Fitting an antibody to the sulfur carrier protein ThiS

How can a binder cover greasy side chains when charged ones sit right beside them? This site on bacterial ThiS mixes leucines and valines with threonines, acids and lysines. Shielding hydrocarbon from water is favorable, but a polar group that loses its water needs a new partner.

The target sequence is: MMQITVNGTVTKIPENLSMTELLEQLDLLGKRLAVEVNAELVPRSRFDEHRLAVDDQVEIIHAVGGG

The starting antibody Fv is: VH: EVQLVQSGAEVKKPGASVKVSCKASGYFFQLFNMHWVRQAPGQGLEWIGGIQIILGEPIYRRKFQGRVTMTADTSTSTVYMELSSLRSEDTAVYYCARGYHNALDYWGQGTLVTVSS VL: DVQVTQSPSSLSASVGDRVTITCRSSQSTYDEYYDNKFSWYLHKPGKAPQLLIYEASTRASGVPDRFSGSGSGTDFTLTISSLQPEDFATYYCMQKDDDLLTFGQGTKVEIK

Modelled complex:
Amino acid sequence: MMQITVNGTVTKIPENLSMTELLEQLDLLGKRLAVEVNAELVPRSRFDEHRLAVDDQVEIIHAVGGG
Amino acid sequence: EVQLVQSGAEVKKPGASVKVSCKASGYFFQLFNMHWVRQAPGQGLEWIGGIQIILGEPIYRRKFQGRVTMTADTSTSTVYMELSSLRSEDTAVYYCARGYHNALDYWGQGTLVTVSS
Amino acid sequence: DVQVTQSPSSLSASVGDRVTITCRSSQSTYDEYYDNKFSWYLHKPGKAPQLLIYEASTRASGVPDRFSGSGSGTDFTLTISSLQPEDFATYYCMQKDDDLLTFGQGTKVEIK
Repeated sequence: MMQITVNGTVTKIPENLSMTELLEQLDLLGKRLAVEVNAELVPRSRFDEHRLAVDDQVEIIHAVGGG
Repeated sequence: EVQLVQSGAEVKKPGASVKVSCKASGYFFQLFNMHWVRQAPGQGLEWIGGIQIILGEPIYRRKFQGRVTMTADTSTSTVYMELSSLRSEDTAVYYCARGYHNALDYWGQGTLVTVSS
Repeated sequence: DVQVTQSPSSLSASVGDRVTITCRSSQSTYDEYYDNKFSWYLHKPGKAPQLLIYEASTRASGVPDRFSGSGSGTDFTLTISSLQPEDFATYYCMQKDDDLLTFGQGTKVEIK
């Protein structure tokens, strides 16, 4: 288990987790979202290959009107 | 071990509101959704709504829209469901249940809410 | 609105019988990321429901091998290969469509 921060809240995740896997666990995959890691946008096309690292600061930004 | 512990039974009059709590332990609270399901006497299971903990965004069954509010307090790992304008047909056992793999894998013990005049 | 029709509404069976319960959804879920957002639950009076099967066919932890699920699209089946005394209960299927959860009306399995 490794530690990251998601929307300001400290969270523990399995090691070597992809962005796709994180979003799938949160039941957010396929929703209209923007994701930033350490203040840099991670485009949706890169979700499968982006691996989370210890102490990553993840911001999940929900698009208004998707519900 | 995963546990969901709900607040105790409530007796309410028609027109009142009830707020049921569900305290989670044994897992990373923010990584999962929480849902509320009820069962009225002699009836089947009925989904009321759920809340995405990370985003704090609830989704409600249309039947309950306008009468239900679901909130989460990450500091206490607790989800709340408040149902207003109570009627006798709201008498039921209310369950919280954790969402995982598009299913409800762990359930609270249930909270009996009785609405009577 | 998705409707989920469960059949039969009730059945009587003996210990050792093979039991089959079906659910039919009014529409298939279109979802590029998840297949078979369908699950099965066991419910006894005075107790919380218990997850048996998720993703149509995967047994939840601790669930005996006699429980199996199958199906895809709109038609789903729970099978109990050899009914045991502790299996007399009401069974529910549930479909997740987008963010909405819909239960079937239930199947009461009674001792014959």

All structures and outcomes here are computed predictions, and none has been measured. Numbering runs sequentially along each chain. Antibody residues carry the prefix VH or VL, and residues without one belong to ThiS. Each mutant is made from, and compared with, the best design so far, called the incumbent.

VH L55, in CDR-H2, rests against L28, I60 and H62 of the target. What happens with VH L55H?

Result: The mutant ranks far lower. It cannot be placed on the target with confidence, so its contacts are unknown. A polar ring is probably a poor substitute for leucine beside L28 and I60.

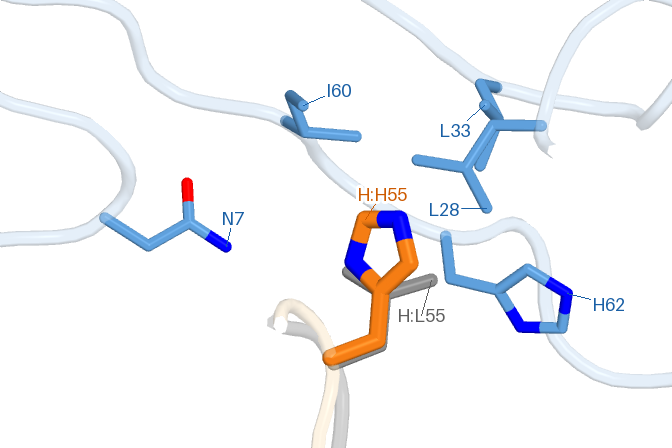
VH L55H overlaid on the incumbent's pose near L28, I60 and H62, with the old side chain gray, the new one orange and target residues blue. Only one of the repeated predictions is pictured each time, with dashes for its possible hydrogen bonds; the text follows the consensus of the predictions, so the two can differ.

Nearby, VH E57 lies against H62 and hydrogen-bonds to it. Does reversing its charge with VH E57K matter?

Result: The ranking hardly moves, and the incumbent stays. Lysine only grazes H62. VL D98 gains a salt bridge to K31 while VH Q52 loses hold of L26 and L28, changes that may offset each other.

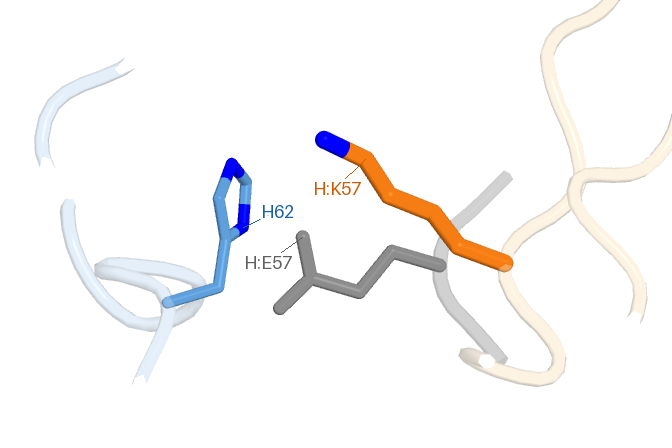
VH E57K beside target H62.

In CDR-H1, VH L31 packs against L26. How does VH L31K, longer and charged, fare?

Result: It is expected to be a far weaker binder, and no reliable pose emerges. The likely cost is bringing a charge against a hydrophobic side chain that cannot replace its water.

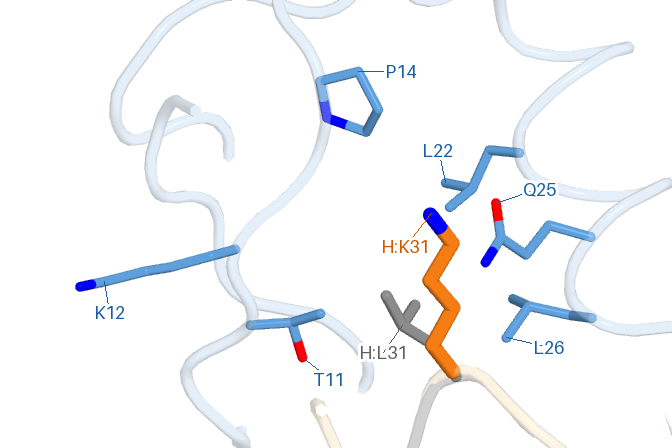
VH L31K overlaid on the incumbent's pose near target L22, Q25 and L26.

Return to VH E57 and its hydrogen bond with H62. What does shortening it with VH E57T do?

Result: This mutant ranks about level and is not kept. Threonine makes no lasting target contact, and VH Q52 again lets go of L26 and L28. The bond to H62 appears to contribute little.

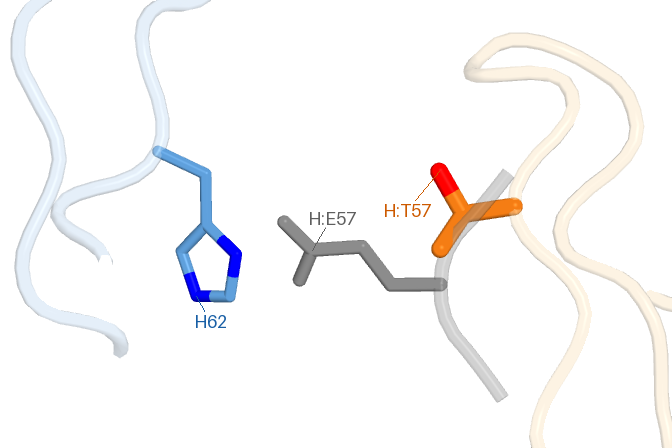
VH E57T with target H62.

And VH E57Q, which keeps the shape facing H62 but removes the charge?

Result: Again the ranking is essentially unchanged, so glutamate stays. Glutamine brushes H62, and VH I54 picks up T9 and T11. With acidic, basic and neutral residues faring alike, this position seems to be a tolerant edge.

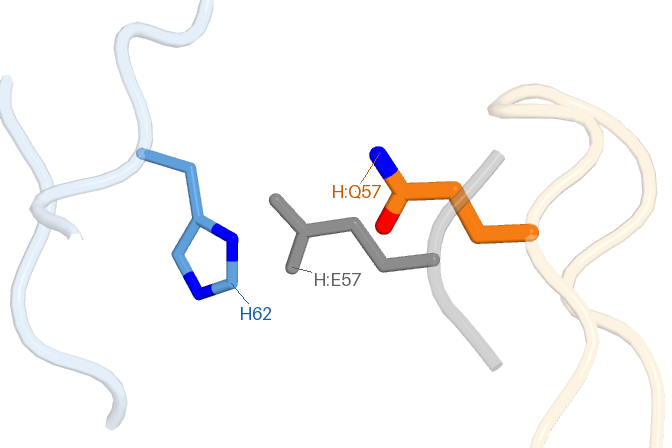
VH E57Q next to target H62.

VH Q52, in CDR-H2, hydrogen-bonds to the backbone of L26 and leans on L28. What should we expect from VH Q52K?

Result: The mutant ranks far higher and becomes the incumbent. Lysine forms a salt bridge with D27 and a hydrogen bond to its backbone, which plausibly outweigh the nearby positive charge of K31. Elsewhere, VL D98 gains a salt bridge to K31, and VL Y34 loses its packing against E24.

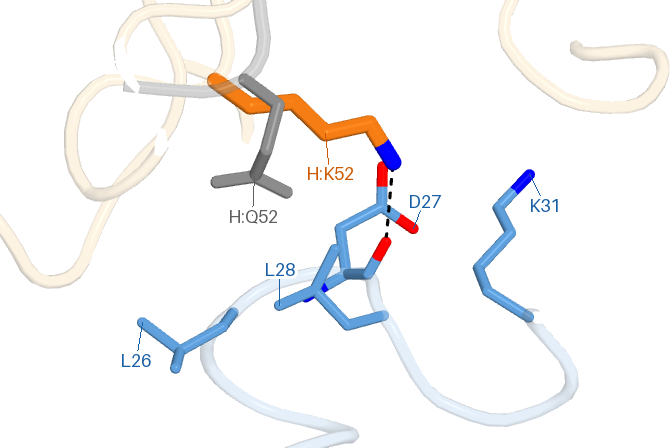
VH Q52K among target L26, D27, L28 and K31.

VH Q30, in CDR-H1, touches T9 on a target strand. Does a ring, through VH Q30H, change anything?

Result: The two designs rank about equally, and glutamine is retained. Histidine contacts T9 and T11 and hydrogen-bonds to T11. That bond may merely replace one with water.

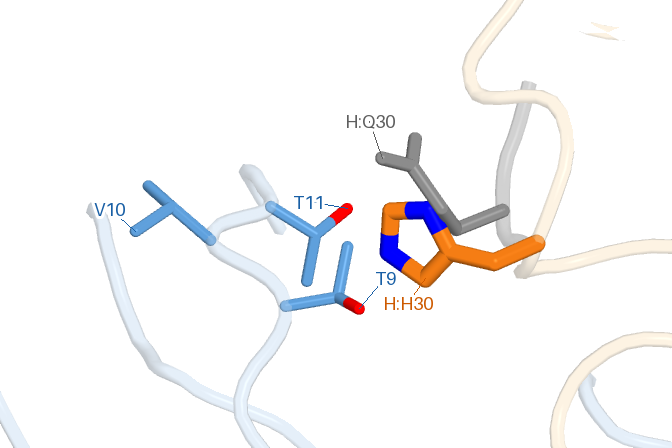
VH Q30H alongside target T9, V10 and T11.

VH I54, in CDR-H2, sits on the hydrophobic pair V6 and L26. How will the larger surface of VH I54W do?

Result: A much weaker binder is expected. Tryptophan keeps those neighbors and adds N7, L28 and I60, but VH L55 loses L28 and VH Q30 loses T9. The ring seems to win its contacts by displacing other side chains.

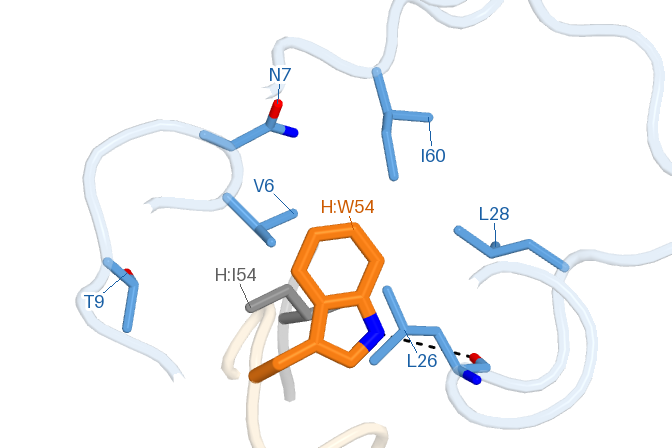
VH I54W amid target V6, N7, L26, L28 and I60.

VH K52 pairs with D27 but lies close to K31. What if VH K52N removes both the attraction and the repulsion?

Result: It ranks lower, so lysine stays. Asparagine bonds to the backbone of L26, as glutamine did, and the links to D27 disappear. Both neutral amides trail lysine, suggesting that the salt bridge is worth the repulsion.

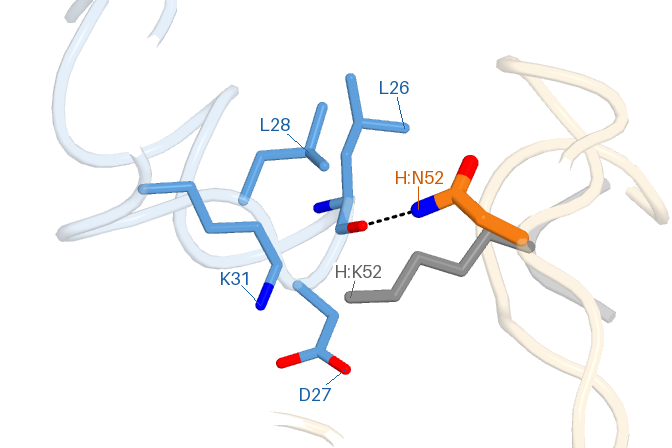
VH K52N near target L26, D27 and K31.

In CDR-L3, VL D98 forms a salt bridge with K31. What comes of trading acid for aromatic with VL D98Y?

Result: The mutant is expected to bind more weakly. Tyrosine finds no stable partner on the target. VH K52 now packs against K31, which apparently does not make up for the lost charge pair.

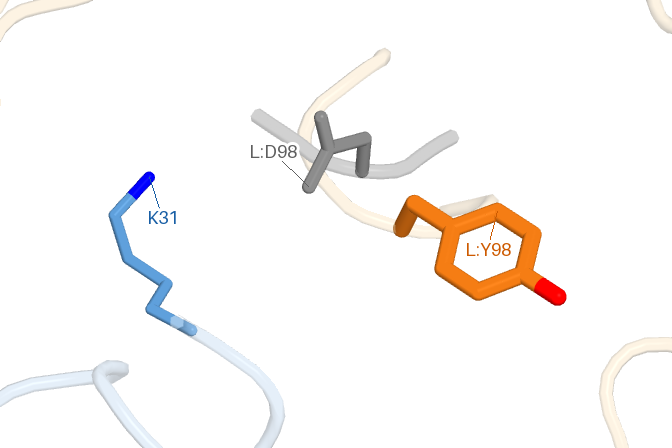
VL D98Y with target K31.

Consider VH I54 on V6 and L26 again. Does VH I54L, which only moves a branch, make a difference?

Result: It ranks higher and joins VH Q52K in the incumbent. Leucine holds V6 and L26 while reaching T9 and T11. VH F28 gains I13 and P14, and VH Q30 trades its T9 contact for a hydrogen bond to T11, although VH L31 loses a backbone hydrogen bond to Q25. The altered branching may let CDR-H1 settle better along the strand.

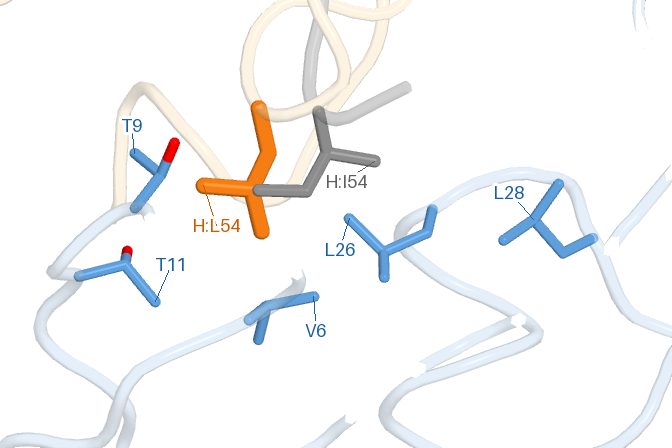
VH I54L against target V6, T9, T11 and L26.

VH Q30 now packs against T11 and hydrogen-bonds to both T11 and the backbone of V10. How does the shorter, still polar VH Q30T compare?

Result: This replacement ranks lower. Threonine keeps only the bond to T11. VH F28 loses I13 and P14, and VH L31 exchanges its backbone bond with L26 for one with Q25. Since histidine was tolerated earlier, the position may need enough reach to lie along the strand.

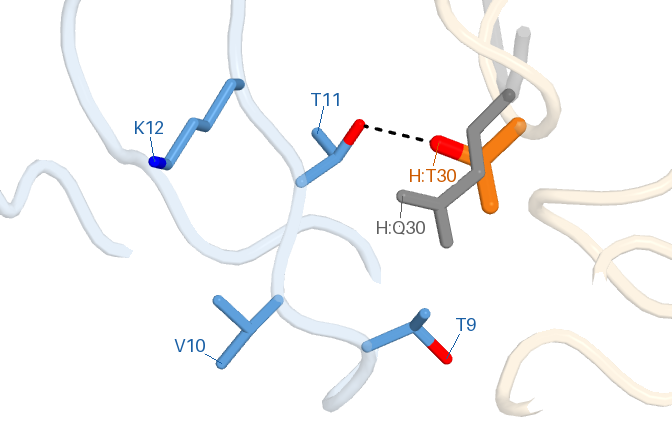
VH Q30T beside target V10 and T11.

VH L54 spans V6, T9, T11 and L26, a partly polar surface. What about VH L54Y, with a ring and a hydroxyl?

Result: The mutant ranks far lower. Tyrosine retains only L26. VH F28 slips off I13 and P14, and VH Q30 loses its bond to T11, though VH L31 regains its bond to Q25. Together with tryptophan, this suggests that large aromatics do not fit here.

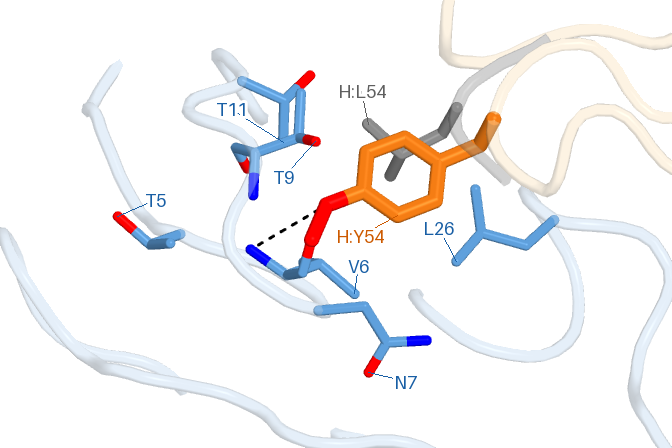
VH L54Y near target V6, T9, T11 and L26.

VL Y34, in CDR-L1, only skims E24 and L29. What follows from the flexible side chain of VL Y34M?

Result: It is expected to be a weaker binder. Methionine has no persistent target contact. VH Y100 loses E24 and Q25, and the L26 backbone bonds to VH K52 in place of VH L31. The tyrosine's own slight contacts do not explain the drop; perhaps it supports neighboring loops.

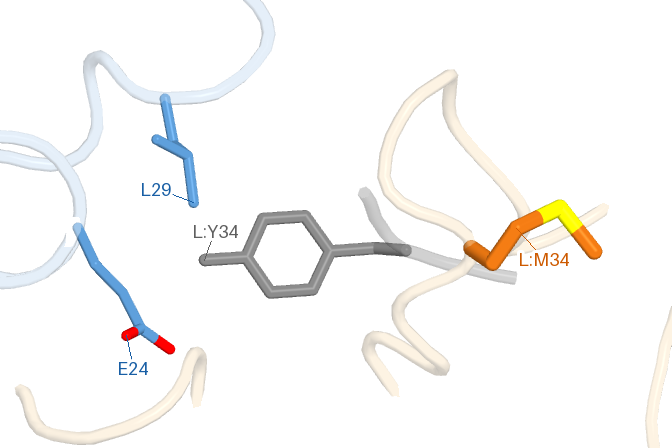
VL Y34M with target E24 and L29.

VH H101, in CDR-H3, makes glancing contact with E24 on the target's helix. Where does VH H101K land?

Result: It ranks higher and is carried forward. Lysine packs against E24, and VL Y34 gains a hydrogen bond to the same glutamate. A positive charge probably suits this acidic spot, although no salt bridge is modelled.

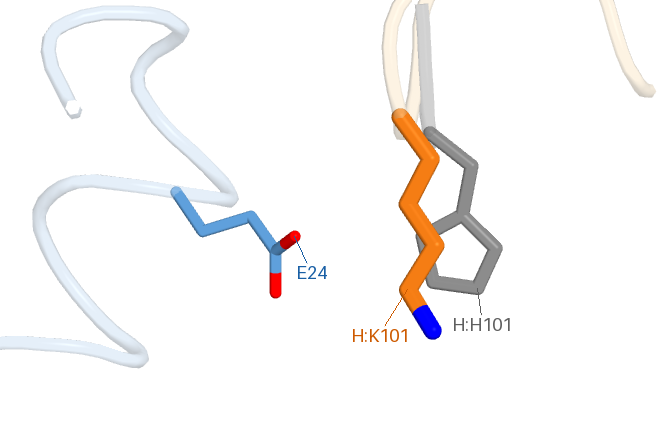
VH H101K beside target E24.

The best design overall combines VH Q52K, VH I54L and VH H101K. It is expected to be a far stronger binder than the start, and its interface is predicted with confidence.

Its sequence is: VH: EVQLVQSGAEVKKPGASVKVSCKASGYFFQLFNMHWVRQAPGQGLEWIGGIKILLGEPIYRRKFQGRVTMTADTSTSTVYMELSSLRSEDTAVYYCARGYKNALDYWGQGTLVTVSS VL: DVQVTQSPSSLSASVGDRVTITCRSSQSTYDEYYDNKFSWYLHKPGKAPQLLIYEASTRASGVPDRFSGSGSGTDFTLTISSLQPEDFATYYCMQKDDDLLTFGQGTKVEIK

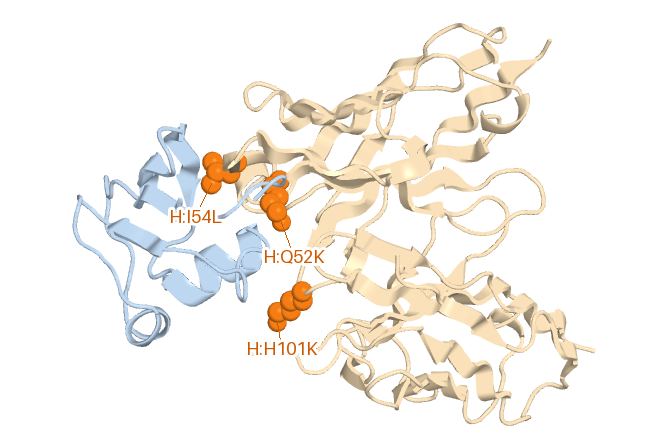
The whole final complex, with ThiS pale blue, the antibody pale orange and side chains that differ from the start as orange spheres.

So what does ThiS want from a binder? Over V6, L26 and L28, the predictions favor aliphatic side chains, with leucine at VH 31, 54 and 55. Around that patch they favor complementary charges: lysine at VH 52 for D27, aspartate at VL 98 for K31, and lysine at VH 101 beside E24. VH N33 and VL K96 also engage D27, and VL D99 engages K31, though these positions are untested. A polar residue with some reach suits VH 30, tyrosine is preferred at VL 34, and VH 57 accepts varied polar side chains.

The predictions disfavor lysine at VH 31, histidine at VH 55, large aromatics at VH 54, and giving up the salt bridges at VH 52 or VL 98. They favor side chains that match the local chemistry while leaving room for their neighbors.